Designing a minibinder for a DinB family protein

The binder covers a patch where a loop of the target lies beside the end of its last helix, a surface that mixes hydrophobic side chains with polar and positively charged ones. The target is a DinB family protein from unclassified Caldilineaceae, and the binder is a helical miniprotein of 77 residues.

Target sequence: MSGNHNPTLRFMFQRGADQIKELCDGISNADSLKKMPLDHNCINYTIGHMLQSRNNILKTLGVEDFDWPEALADSYSGNIGTTEDALAGAGQGLTLEQLLAKLDESQALIDNALSSRDVEDFPGTRQFFDNPEATAADVVGFMSWHESQHLGQLDVLMQVLRLA

Starting binder sequence: SLASADVLTPLVVAFGREQGKSIDEIERMLRKLIELYKEEAADPDVPDDDREDALADIERAKAFLARWLREARRKQQ

Every structure and outcome here comes from computer prediction, with nothing measured at the bench. Each trial edits the baseline, meaning the best binder so far, and is compared with it.

1. Problem: What does L8→N do in the binder's first helix? Solution: It is predicted to weaken binding greatly. L8 lightly brushes the target's V156, Q159 and V160, and with asparagine the binder has no reliable placement. A small polar amide probably suits this partly hydrophobic spot poorly.

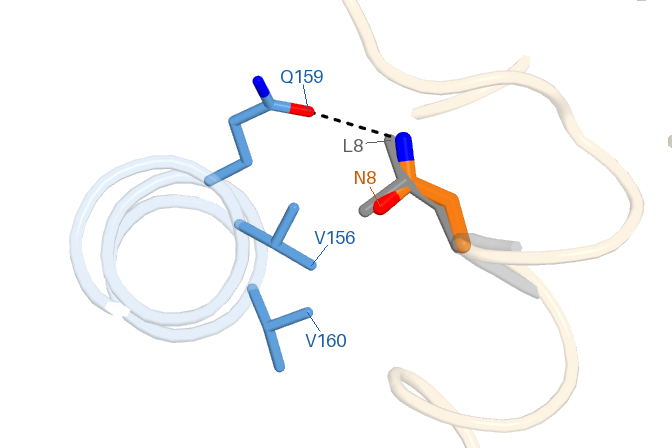
L8→N beside target V156, Q159 and V160, with the old side chain gray, the new one orange and target residues blue. Dashes in these pictures mark polar contacts in a single prediction; the text counts only contacts that most of the models share.

2. Problem: How does L2→E/A14→R/E18→M/L33→R fare? Solution: The set is predicted to be very damaging. Binder R14 lies against target P37 and L38, and binder R33 hydrogen-bonds to target Q159. However, methionine cannot keep binder E18's salt bridge to target K35, and the binder's S1 and Q19 lose their hydrogen bonds to the target. These losses may outweigh the gains, though no single edit can be blamed.

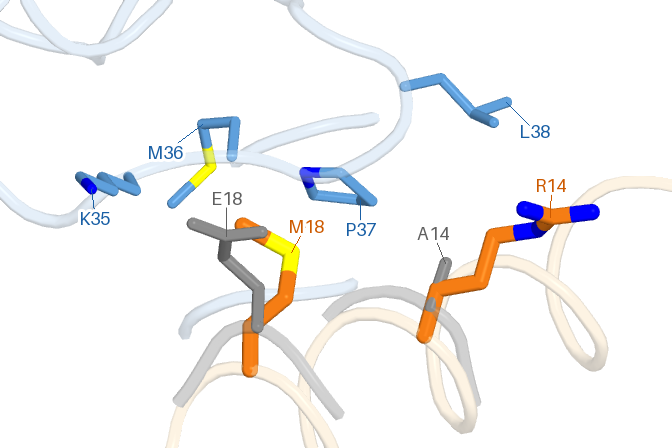
E18→M and A14→R beside target K35, M36, P37 and L38.

3. Problem: What follows from A14→G in the first helix? Solution: This edit is predicted to strengthen binding, and it joins the baseline. Glycine, like alanine, only grazes target P37. Nearby, binder F15 and Q19 gain contact with target K34, while Q19 gives up its hydrogen bond to the backbone of target K35. Removing the methyl group may let the helix settle differently against the loop.

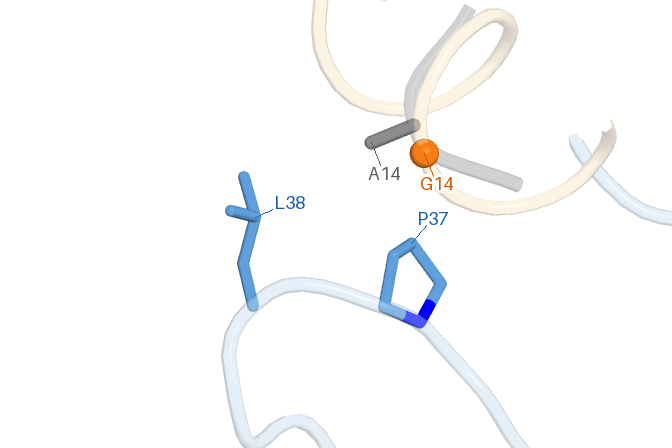
A14→G beside target P37 and L38.

4. Problem: What happens with L11→I/F15→M/Q19→R/K32→E? Solution: Much weaker binding is predicted, and the binder's position becomes uncertain. In the baseline, binder L11 rests on target L38 and V160, while binder F15 spans the target's loop (K34, M36, P37) and helix end (V160, L161, A164). Binder K32, in the second helix, hydrogen-bonds to the backbone of target R162. Losing the ring or reversing that lysine's charge could each contribute.

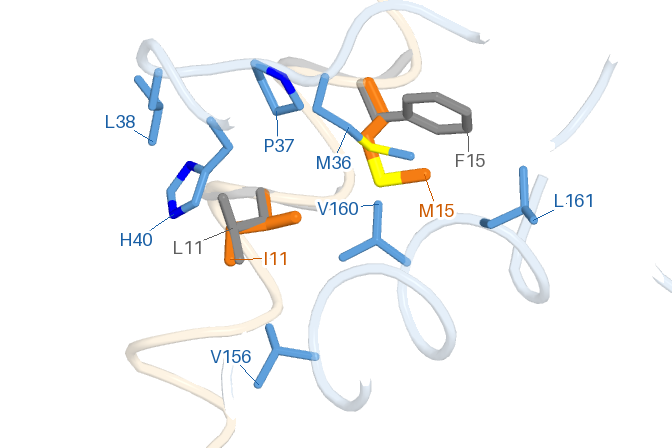
F15→M and L11→I, laid onto the earlier design's pose, near target M36, P37, L38, V160 and L161.

5. Problem: How does L2→V/G14→E/F15→D/K32→H compare with the baseline? Solution: It is predicted to be severely damaging. Binder E14 gains contact with target P37 and L38, but binder D15 reaches only target P37 and V160, and binder H32 lacks the bond to target R162. The binder shifts, and its M29 leaves target L163 and A164. A carboxylate in the ring's hydrophobic site is a plausible cause, though it is not tested alone.

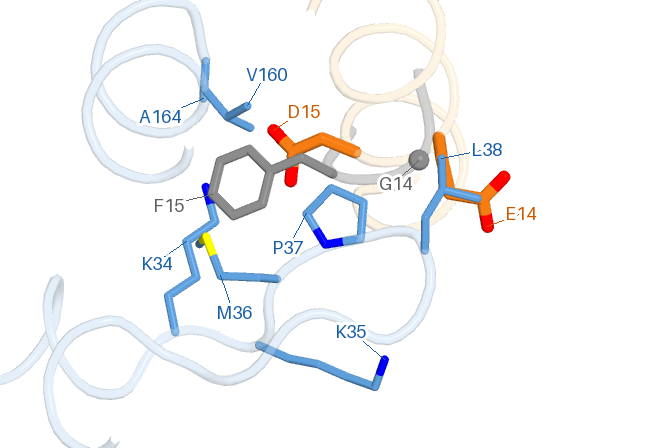
F15→D and G14→E near target K34, M36, P37, L38 and V160.

6. Problem: What is the effect of S1→Y/F15→M/Q19→W/K32→Y? Solution: These edits are predicted to weaken binding sharply. No dependable bound arrangement emerges, so new contacts cannot be read. The added aromatic rings apparently fail to make up for the binder's F15 and K32, or are themselves hard to fit.

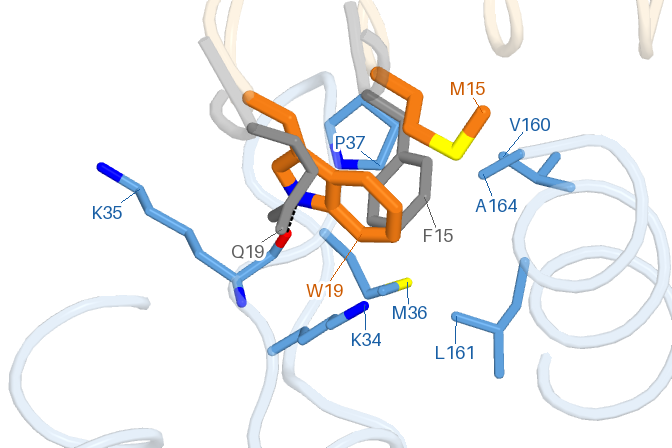
F15→M and Q19→W near target K34, K35, M36, P37 and V160.

7. Problem: Where does A3→Y/F15→I/E18→R/L33→F lead? Solution: A heavily damaging effect is predicted, with no trustworthy placement of the binder. Isoleucine lacks the broad face of binder F15, and arginine at 18 would put positive charge near target K35. Either could matter, as could added bulk at binder A3 and L33, which meet target Q159 and L163 respectively.

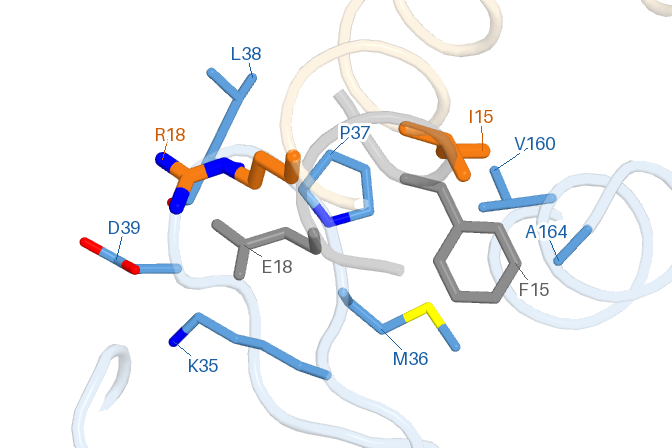
F15→I and E18→R near target K35, M36, P37 and V160.

8. Problem: What comes of L11→Q/Q19→N/K32→H/L36→M? Solution: The combination is predicted to weaken binding greatly. Binder N19 hydrogen-bonds to the backbone of target K35, but binder H32 loses the bond to target R162. Binder Q11 brings a polar amide against target P37 and V160, and binder F15 loses touch with that proline. Poorer hydrophobic packing and the missing bond may share responsibility.

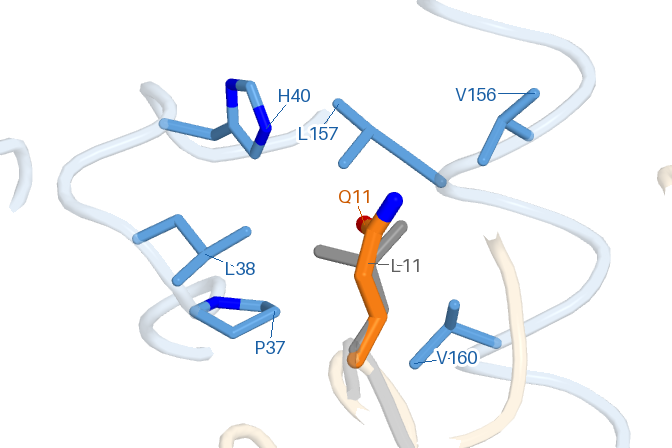
L11→Q near target P37, L38, V156 and V160.

9. Problem: What does A63→P do in the binder's third helix? Solution: It is predicted to be tolerated, leaving the result about level, and is not carried forward. Neither residue makes steady contact with the target, which may explain why even a proline, usually disruptive in helices, changes little.

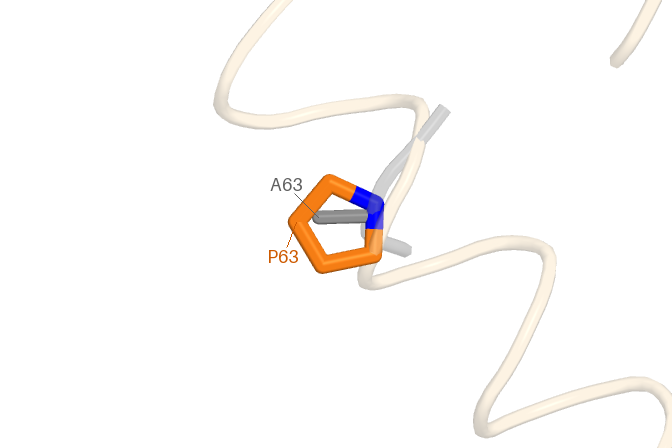
A63→P, with no target residue close enough to be drawn.

10. Problem: How does R60→D fare in the same helix? Solution: Predicted binding is essentially unchanged, and the baseline keeps R60. Neither side chain has a lasting partner on the target, so the reversed charge probably has little to act on there.

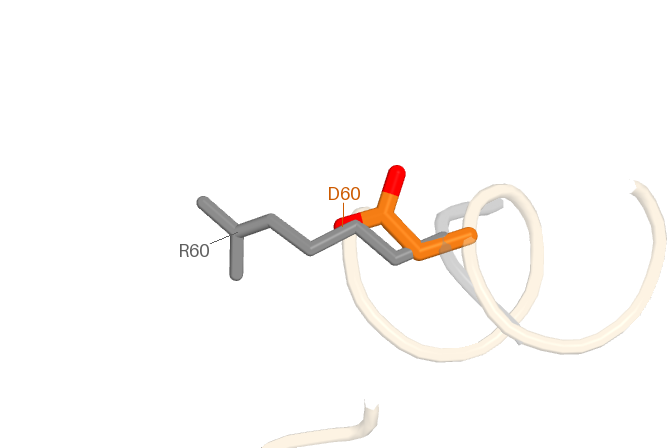
R60→D, with no target residue near enough to show.

11. Problem: What results from L2→Q/L8→V/L11→S/Q19→N? Solution: Together they are predicted to be very damaging, and the binder cannot be placed with confidence. Shortening binder L8 and L11 probably strips hydrophobic cover from around target V160, although the edits are not separated.

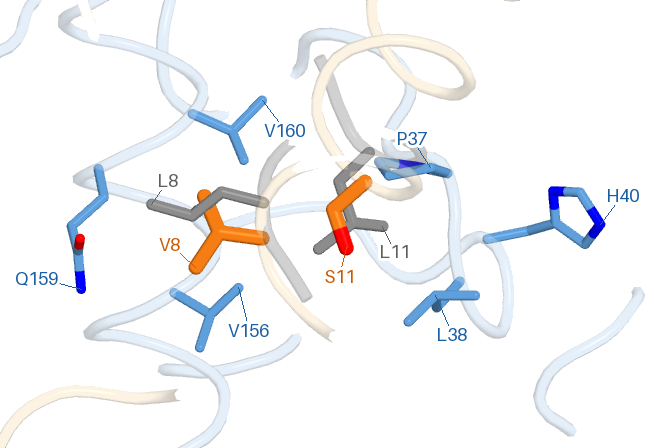
L11→S and L8→V near target L38, V156, Q159 and V160.

12. Problem: What happens with Q19→N/K21→L/D53→N/A66→P? Solution: The set is predicted to be advantageous, and all four edits enter the baseline. Binder N19 trades glutamine's contact with target K34 for a hydrogen bond to the backbone of target K35. Binder L11 gains target P37, while binder E18 no longer rests on target K35. The other edited positions make no steady target contact. The shorter amide may fit the loop well, but it also appears in the damaging sets of trials 8 and 11 and cannot be given the credit.

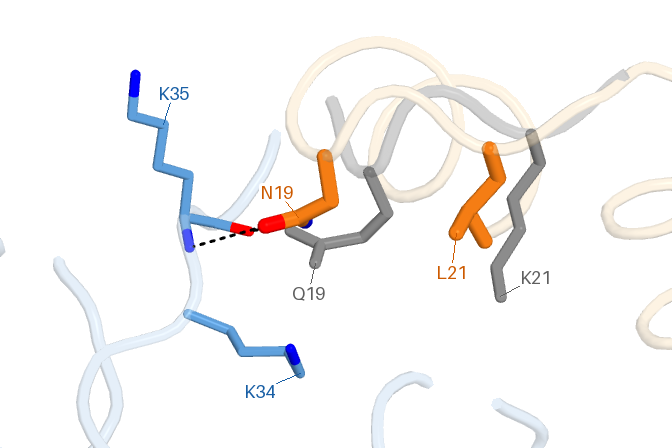
Q19→N and K21→L, with target K34 and K35.

13. Problem: What is the effect of L8→R? Solution: It is predicted to weaken binding severely. Binder R8 hydrogen-bonds to target Q159, but the backbone bonds from binder S1 and A3 to that glutamine vanish, as does the bond from binder K32 to target R162. As with asparagine, a polar replacement seems to unsettle a spot that leucine suits.

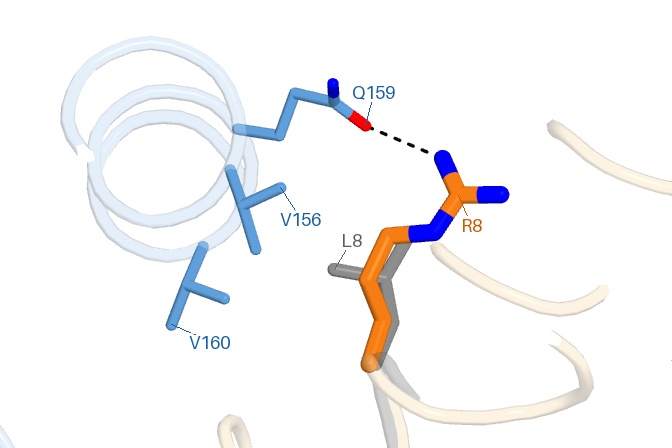
L8→R beside target V156, Q159 and V160.

14. Problem: How does L2→N/A3→D/L11→F/K32→L compare with the baseline? Solution: It is predicted to be highly damaging, leaving the bound arrangement unresolved. Leucine cannot make binder K32's side-chain hydrogen bond, and phenylalanine may crowd the space binder L11 fills among target P37, L38 and V160. The edits in the binder's opening loop could also contribute.

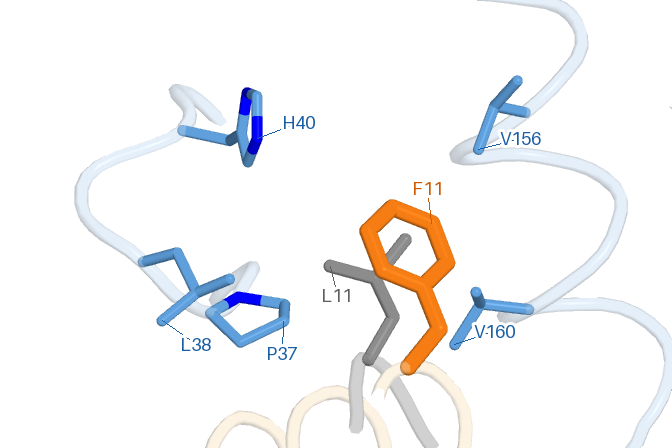
L11→F, laid onto the earlier design's pose, near target P37, L38 and V160.

15. Problem: What does F15→Y do? Solution: The edit is predicted to be tolerated, with no clear change, so F15 stays. Tyrosine meets the same target residues: K34, M36, P37, V160, L161 and A164. The shared ring appears to do the work, with the hydroxyl adding little.

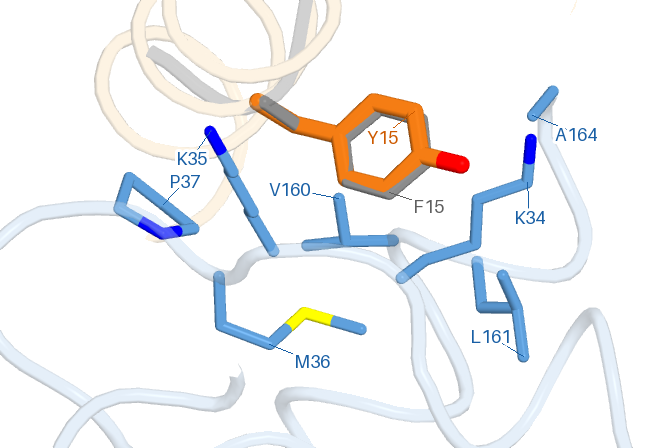
F15→Y among target K34, M36, P37, V160, L161 and A164.

The best design overall comes from trial 12. It carries A14→G/Q19→N/K21→L/D53→N/A66→P and is predicted to bind far better than the start, with a confidently modelled interface.

Final binder sequence: SLASADVLTPLVVGFGRENGLSIDEIERMLRKLIELYKEEAADPDVPDDDRENALADIERAKAFLPRWLREARRKQQ

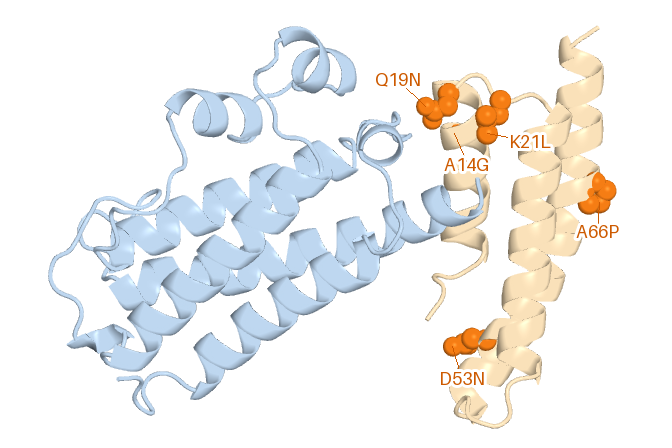
The final complex, with the target pale blue, the binder pale orange and side chains that differ from the start as orange spheres.

The predictions favor a binder with an aromatic ring at 15, bridging the target's loop and helix end, and leucines at 8 and 11 near target V160. On the second helix, binder M29 and L33 give hydrophobic cover to target L163. Hydrogen bonds surround this core: from the backbone of binder S1 and A3 to target Q159, from binder N19 to the backbone of target K35, and from binder K32 to the backbone of target R162. Glycine is preferred to alanine at binder position 14.

The predictions disfavor polar or charged replacements for binder L8, the clearest warning because both were tested alone. They also count against removing the ring at 15 or replacing binder L11 or K32, though that evidence comes only from combined edits.